# Reading a nanobody interface with a DUF4258 protein

The starting design is a nanobody (VHH) that sits against helices and loops of its target, a DUF4258 domain-containing protein from Cyanophyceae.

Target: MSKVDFIISNHAAIEINRRNIRIEDIQQVLNSPQQIISARPGRKIYQSIVDMGGKQYLLRLIVDEENPPVLVTVYRTSKVQKYWR

Starting design: EVQLVESGGGLVQPGGSLRLSCAASGFTDDYFLMSWVRQAPGKGLEWVATINGFGSSTDYVDSVQGRFTISRDNAKKSLYLQMNSLRAEDTAVYYCARAYLGGASGGDPGAKRGQGTLVTVSS

Computed backbone of the complex, before any changes:
């Protein structure tokens, strides 16, 4: 079975580079998110706790549920409890 | 309008090497994430490798890890795939794709890919 493919928006591509987020971490969250949260109709947040340089962060991926879905932006935060559901 | 043109395919013996190129034209001063995908005869598309906009992060499908190397030259707006230790199962049409991230099995990037270049690995 094929896993879901994603279109990477220009903004998300810039943020991935600027924040130096590893592609393998993005792929892991997109394919096997620990949580998917509804932000609003048509928009989801895929998120997982990931280890980066020996510390744990919450990697949050903002996804528009188009066909195929679009990664709108991405960021990591150490404030896991603020966003964890 | 953005155009992607793959080249460098050909017939090669098992164990051989090829270097594929992807020339991008008609875009943009933005550096997007780029991927290689491939389609073996009679099979669906398979994601092969991805590189971020500055070339600082890459990822590969397990079957090519250690044998293939994705790279880019942003001054020339070009993407490359160095393929070493080629095997019969690497025979496929190879496509580059812009702003596309597939899973391990990959899907069709649609209009965000080029026409492809054929690699045949055969004795």
């Amino acid at each position: 079975m094929s896993k879901v493919d994603f279109i990477i928006s220009n903004h998300a591509a810039i943020e991935i580079n600027r924040r130096n987020i590893r592609i393998e971490d993005i792929q892991q969250v997109l394919n096997s998110p620990q949580q998917i949260i509804s932000a609003r109709p048509g928009r989801k947040i895929y998120q997982s706790i990931v280890d980066m340089g020996g510390k744990q962060y919450l990697l949050r991926l903002i996804v528009d549920e188009e066909n195929p879905p679009v990664l709108v932006t991405v960021y990591r935060t150490s404030k896991v409890q603020k966003y964890w559901r | 309008e953005v155009q992607l043109v793959e080249s460098g395919g050909g017939l090669v013996q098992p164990g051989g090497s090829l270097r594929l190129s992807c020339a991008a034209s008609g875009f943009t001063d933005d550096y997007f994430l780029m991927s290689w995908v491939r389609q073996a005869p009679g099979k669906g598309l398979e994601w092969v490798a991805t590189i971020n906009g500055f070339g600082s992060s890459t990822d590969y499908v397990d079957s090519v890890q250690g044998r293939f190397t994705i790279s880019r030259d942003n001054a020339k707006k070009s993407l490359y795939l160095q393929m070493n230790s080629l095997r019969a199962e690497d025979t496929a049409v190879y496509y580059c794709a812009r702003a596309y991230l597939g899973g391990a099995s990959g899907g069709d990037p649609g209009a965000k890919r080029g026409q492809g270049t054929l690699v045949t690995v055969s004795s």

All structures here are modeled, and every effect on binding is an estimate that no experiment has tested. Numbering runs sequentially along each chain, without an antibody scheme.

In the binder's CDR3, A99 and L101 pair backbone to backbone with target I8 and F6, while Y100 and G107 hydrogen-bond to target D5. CDR2 gathers around target I23 and reaches N17 and Q27. Binder F32, in CDR1, rests on target N10, and framework W47 meets target Q27. Each design is built from the best so far, called the reference, and compared with it.

## Y100F+L101I

Can the Y100F+L101I design out-bind the starting reference?

Result: No, it is predicted to fall short. In CDR3, Y100 hydrogen-bonds to target D5, and L101 lies against target I8 and Q27. Phenylalanine lacks the hydroxyl, and isoleucine branches closer to the paired backbone. Either could hurt, but the design cannot be placed reliably on the target.

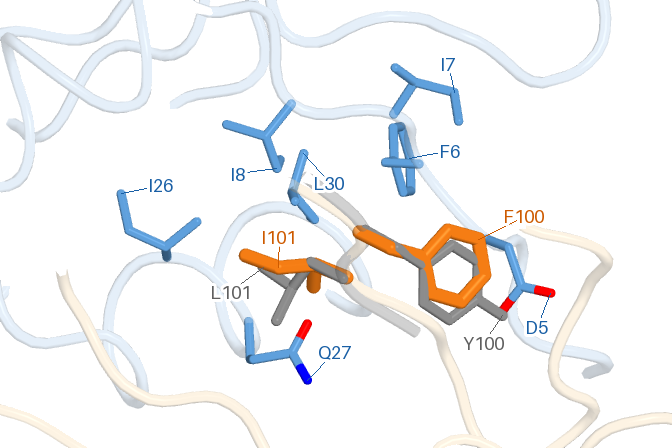
Y100F+L101I near target D5, F6, I8 and Q27, with old side chains gray, new ones orange and target residues blue. The close-ups each come from a single predicted structure, whose polar contacts are dashed; some don't hold up in repeat predictions, and the text doesn't count them.

## G103E

Does G103E enhance binding to the target?

Result: No, it reduces predicted binding. This CDR3 glycine only skims target K3, V4, D5 and Q27. Glutamate may restrict the loop or repel D5, though there is no dependable model of its contacts.

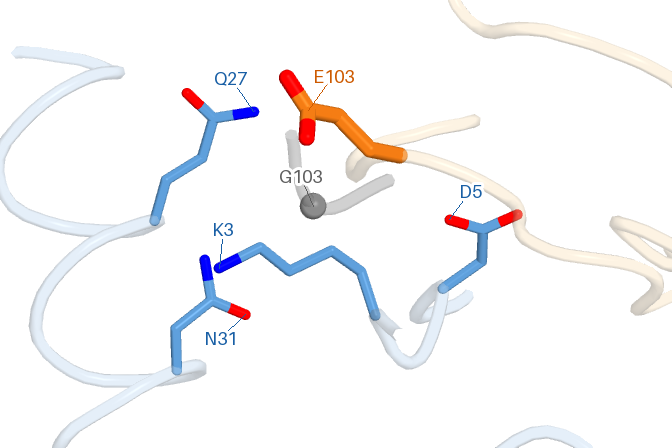
G103E with target K3, D5, Q27 and N31.

## D59S

If D59S goes into the binder, is the complex more or less stable?

Result: More stable, by prediction. In CDR2, serine keeps aspartate's contact with target I23 and its hydrogen bond to Q27, but no longer lies against target E24. Removing a negative charge beside that glutamate plausibly relieves repulsion. D59S joins the reference.

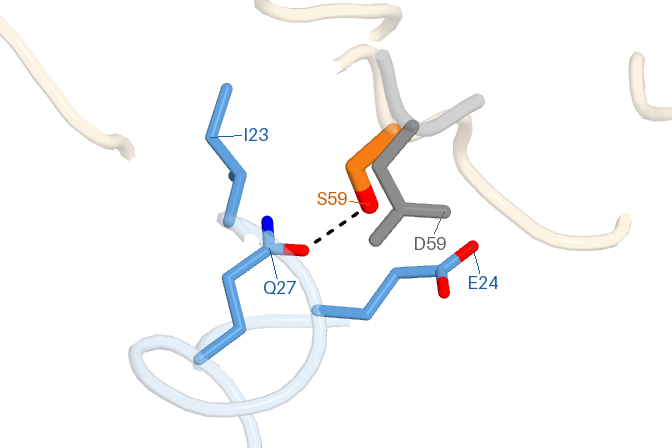
D59S with target I23, E24 and Q27.

## F32Y+Y100G

Can F32Y+Y100G out-bind the reference?

Result: No, it is predicted to fall far short. F32 in CDR1 rests on target N10, and Y100 in CDR3 engages target D5. Glycine removes a whole contacting side chain and may loosen the loop. With no trustworthy placement of the design, however, the hydroxyl added at position 32 remains a suspect too.

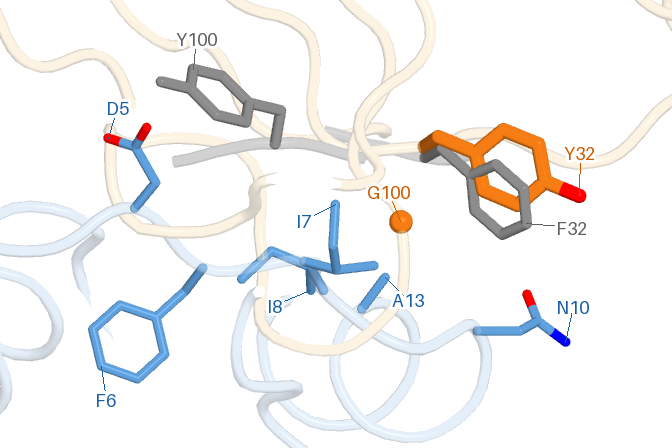
F32Y+Y100G laid onto the earlier design's pose, with target D5, I7 and N10.

## L33W+T58S

Does L33W+T58S strengthen binding?

Result: No, predicted binding drops sharply. L33 in CDR1 nestles against target I8 and I23, whereas T58 in CDR2 only grazes target I23 and E24. Tryptophan may be too large for that hydrophobic space, but the new contacts are uncertain and neither mutation is tested alone.

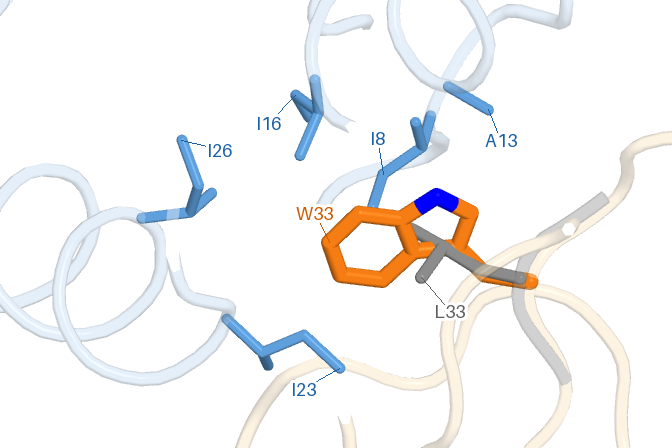
L33W with target I8, A13, I16 and I23.

## N52Y

With N52Y in the binder, is the complex more or less stable?

Result: Much less stable, as computed. N52 in CDR2 lies against target I23, and the tyrosine design finds no convincing way to sit. An aromatic ring might seem a good partner for isoleucine, but there is probably too little room.

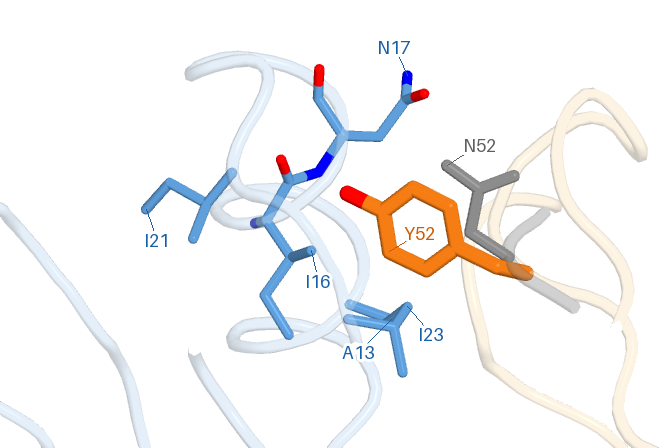
N52Y with target I16, N17, I21 and I23.

## F32L+A99S

Can F32L+A99S bind more tightly than the reference?

Result: Yes, it is predicted to. Leucine in CDR1 keeps the contact with target N10, and serine in CDR3 keeps the backbone hydrogen bond with target I8. Binder N52 loses its packing against target I23. These contacts do not explain the gain, and neither mutation can claim it alone. Both are carried forward.

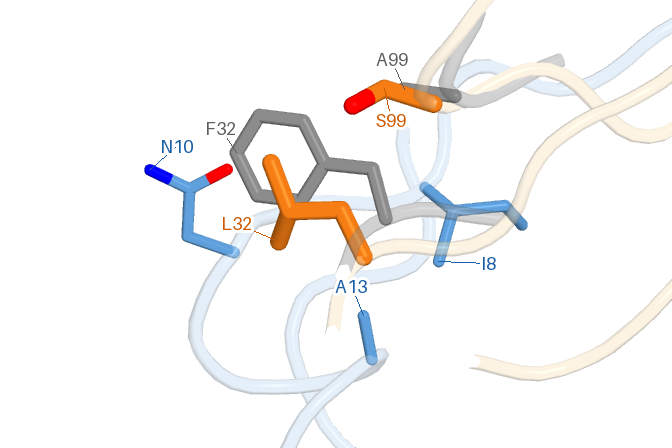
F32L+A99S with target I8, N10 and A13.

## S57I

Does S57I enhance binding?

Result: No, it greatly reduces predicted binding. S57 in CDR2 touches target I23 and hydrogen-bonds to its backbone. Isoleucine has no hydroxyl for that bond and needs more space, which may be why the design cannot be positioned with confidence.

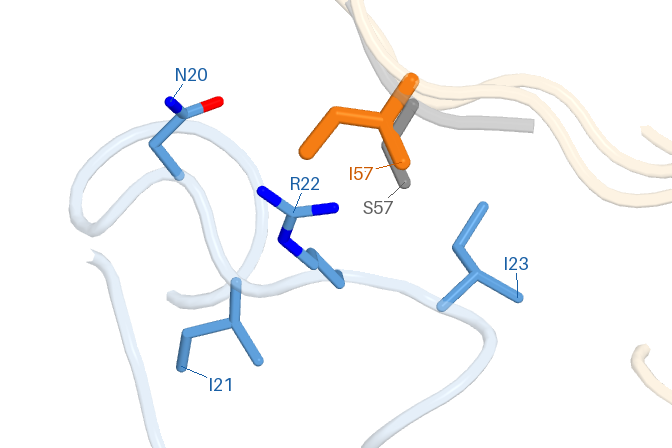
S57I with target N20, I21, R22 and I23.

## D108N

Does D108N leave the complex more or less stable?

Result: About equally stable, by prediction. Aspartate and asparagine at this CDR3 position both merely brush target D5, so the charge probably lies too far out to matter. The reference keeps D108.

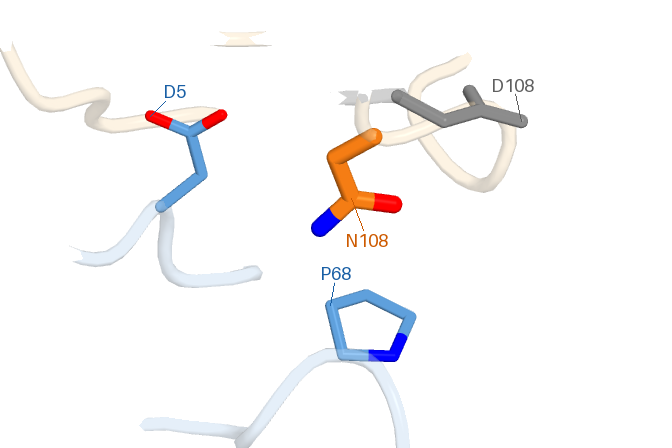
D108N with target D5 and P68.

## G102S

Can G102S out-bind the reference?

Result: No, its predicted binding falls short. Like glycine, serine at this CDR3 position makes only glancing contact with target V4, D5 and Q27. A faint contact with target S2 disappears, and binder L32 stops packing against target N10. Even a small side chain may shift a loop that relies on glycine's flexibility.

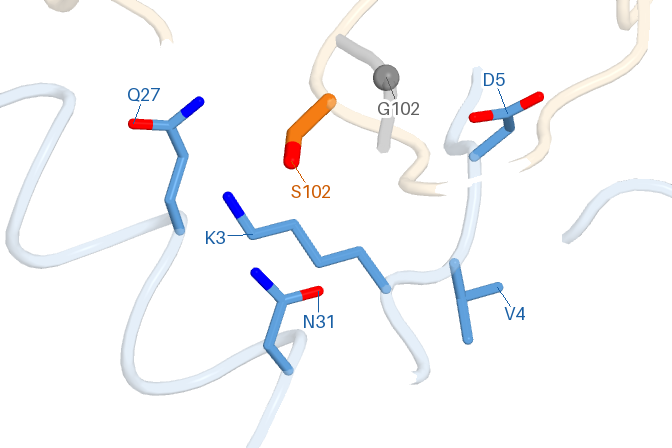
G102S with target V4, D5 and Q27.

## L101Y

Does L101Y improve binding?

Result: No, binding is expected to be far weaker. L101 in CDR3 pairs its backbone with target F6 and sets its side chain against target I8 and Q27. The tyrosine design has no reliable bound arrangement. Together with the earlier design containing isoleucine, this suggests a space shaped for leucine.

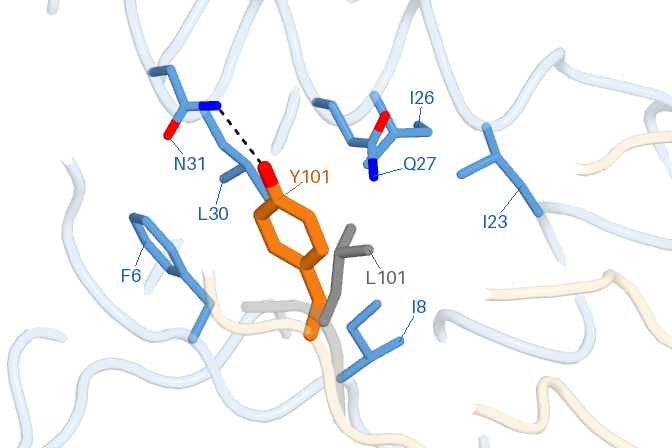
L101Y with target F6, I8, I26, Q27 and L30.

## F54T

If the binder takes F54T, is the complex more or less stable?

Result: More stable, as modeled. Both side chains at this CDR2 position rest on target N17, and a small polar threonine may suit that amide better than a hydrophobic ring does. Elsewhere, binder K112 regains a contact with target I7 seen in the starting design. F54T enters the reference.

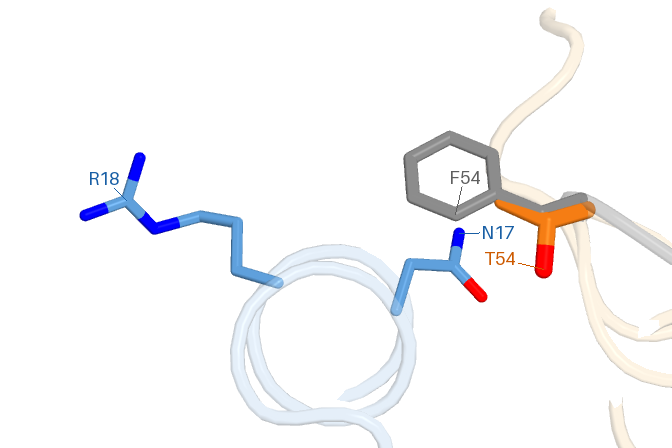
F54T with target N17 and R18.

## G102I

Can G102I bind better than the reference?

Result: No, it is predicted to bind less well. Where glycine hardly reaches the target, isoleucine packs against target Q27 and L30. Yet binder T54 and K112 lose their contacts with target N17 and I7. As with serine, a side chain at this point in CDR3 seems to disturb the fit elsewhere.

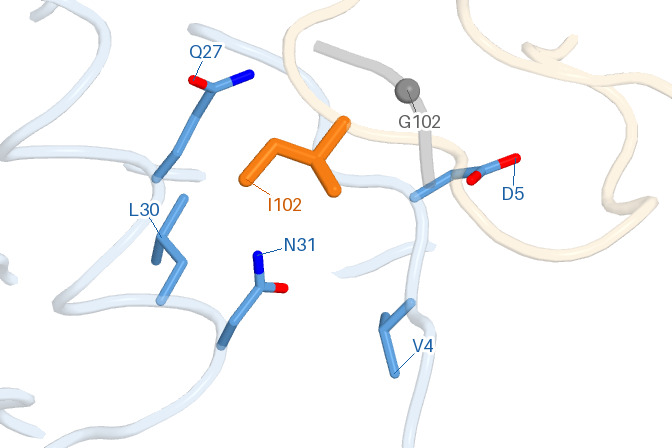
G102I with target V4, D5, Q27 and L30.

## Y31S+G106Q

Does Y31S+G106Q enhance binding?

Result: No, it lowers predicted binding. Y31 in CDR1 hydrogen-bonds to target N10 and lies against N10 and I14. Serine loses these, keeping only the backbone bond to target N17. In CDR3, Q106 skims target K3 as well as the D5 that glycine grazes, and K112 comes off target I7. The missing ring is a likely cause, though its effect is not isolated.

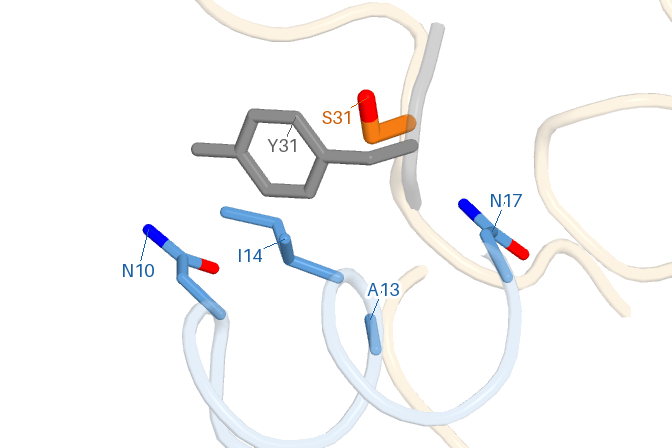
Y31S with target N10, A13, I14 and N17.

## G103K

With G103K, is the complex more or less stable?

Result: Less stable, by prediction. Lysine keeps glycine's backbone hydrogen bond to target D5, adds one to the backbone of target S2 and rests on target N31, while binder K112 loses target I7. Since both charges fare poorly at this CDR3 position, glycine's size or flexibility probably matters more than added contacts.

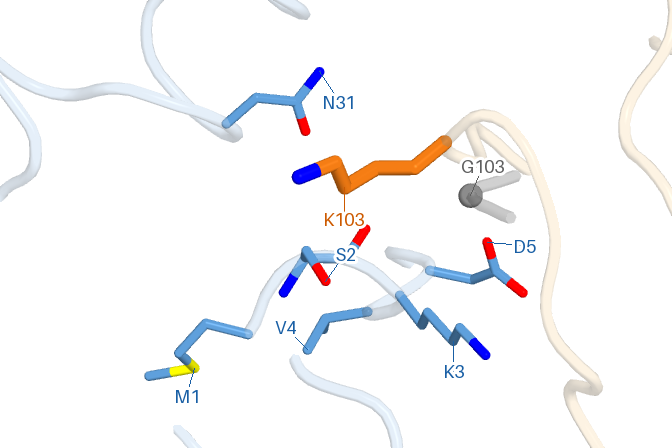
G103K with target S2, D5 and N31.

## S59G

Can S59G out-bind the reference?

Result: No, it is predicted to fall far short. Glycine in CDR2 gives up serine's hydrogen bond to target Q27 and most of its contact with target I23. Binder T54 gains a backbone bond to target N17, while K112 loses target I7. Serine's advantage over aspartate thus seems to lie in shedding the charge while keeping a hydrogen-bonding side chain.

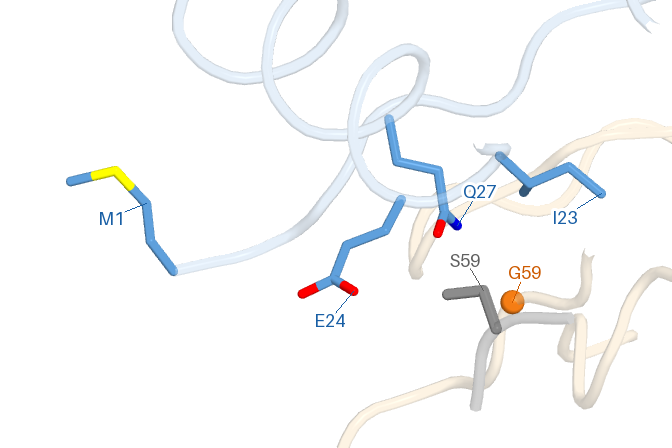
S59G with target I23, E24 and Q27.

## K112Y

Does K112Y strengthen binding?

Result: Yes, it enhances predicted binding. Lysine and tyrosine at this CDR3 position both lie against target I7. The flexible lysine's contact comes and goes across designs, and a broad, uncharged ring may cover that hydrophobic side chain more steadily. K112Y joins the reference.

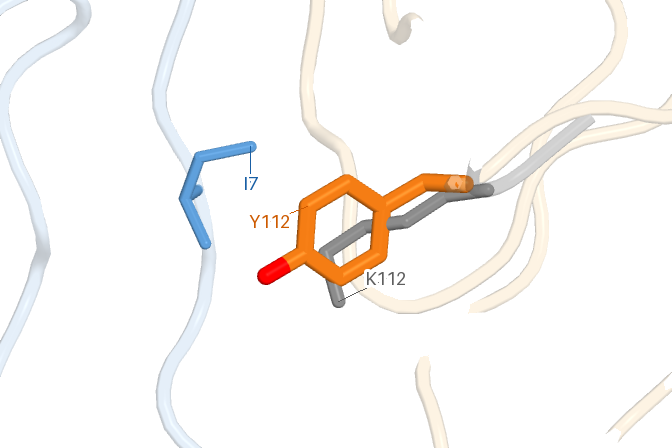
K112Y with target I7.

## S57W

If S57W goes into the binder, is the complex more or less stable?

Result: Far less stable, as computed. Tryptophan replaces the CDR2 serine that tucks against target I23 and bonds to its backbone, and no credible placement emerges. As with isoleucine, added bulk and the lost hydroxyl are the likely reasons. The reference keeps S57.

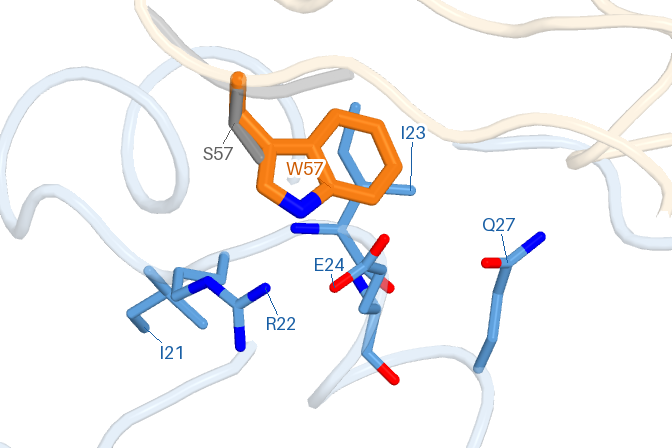
S57W laid onto the earlier design's pose, with target R22, I23 and E24.

## F32L+F54T+D59S+A99S+K112Y

The best design in the series carries these five mutations. It has a confidently modeled interface and is predicted to bind far better than the start.

Final design: EVQLVESGGGLVQPGGSLRLSCAASGFTDDYLLMSWVRQAPGKGLEWVATINGTGSSTSYVDSVQGRFTISRDNAKKSLYLQMNSLRAEDTAVYYCARSYLGGASGGDPGAYRGQGTLVTVSS

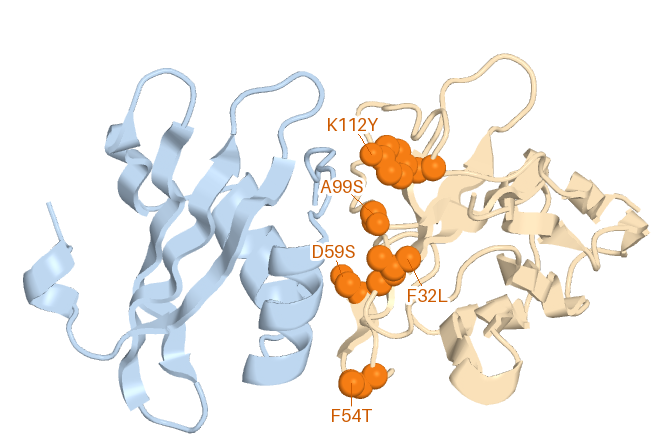
The whole final complex, with the target pale blue, the binder pale orange and side chains that differ from the start as orange spheres.

So what does this target want from a binder? Along target D5 to I8, the predictions favor a CDR3 that pairs backbones through positions 99 and 101, with Y100 bonding to D5, L101 fitted against I8 and Y112 covering I7. Binder positions 102 and 103 do best as glycine.

Around target I23, they favor small hydroxyl side chains in CDR2: S57 bonds to its backbone and S59 to target Q27, with binder T50 and W47 packing alongside. On the helix bearing target N10 and N17, they favor binder Y31 and a compact, polar T54, while binder L33 meets target I8 and A13. Binder L32 and S99 are supported only as a pair.

The predictions argue against bulky side chains at binder positions 52 and 57, and probably 33, against tyrosine at 101, and against either an acid or glycine at 59. Stripping the ring from binder Y31 or Y100 also looks costly, although each is tried only alongside another mutation.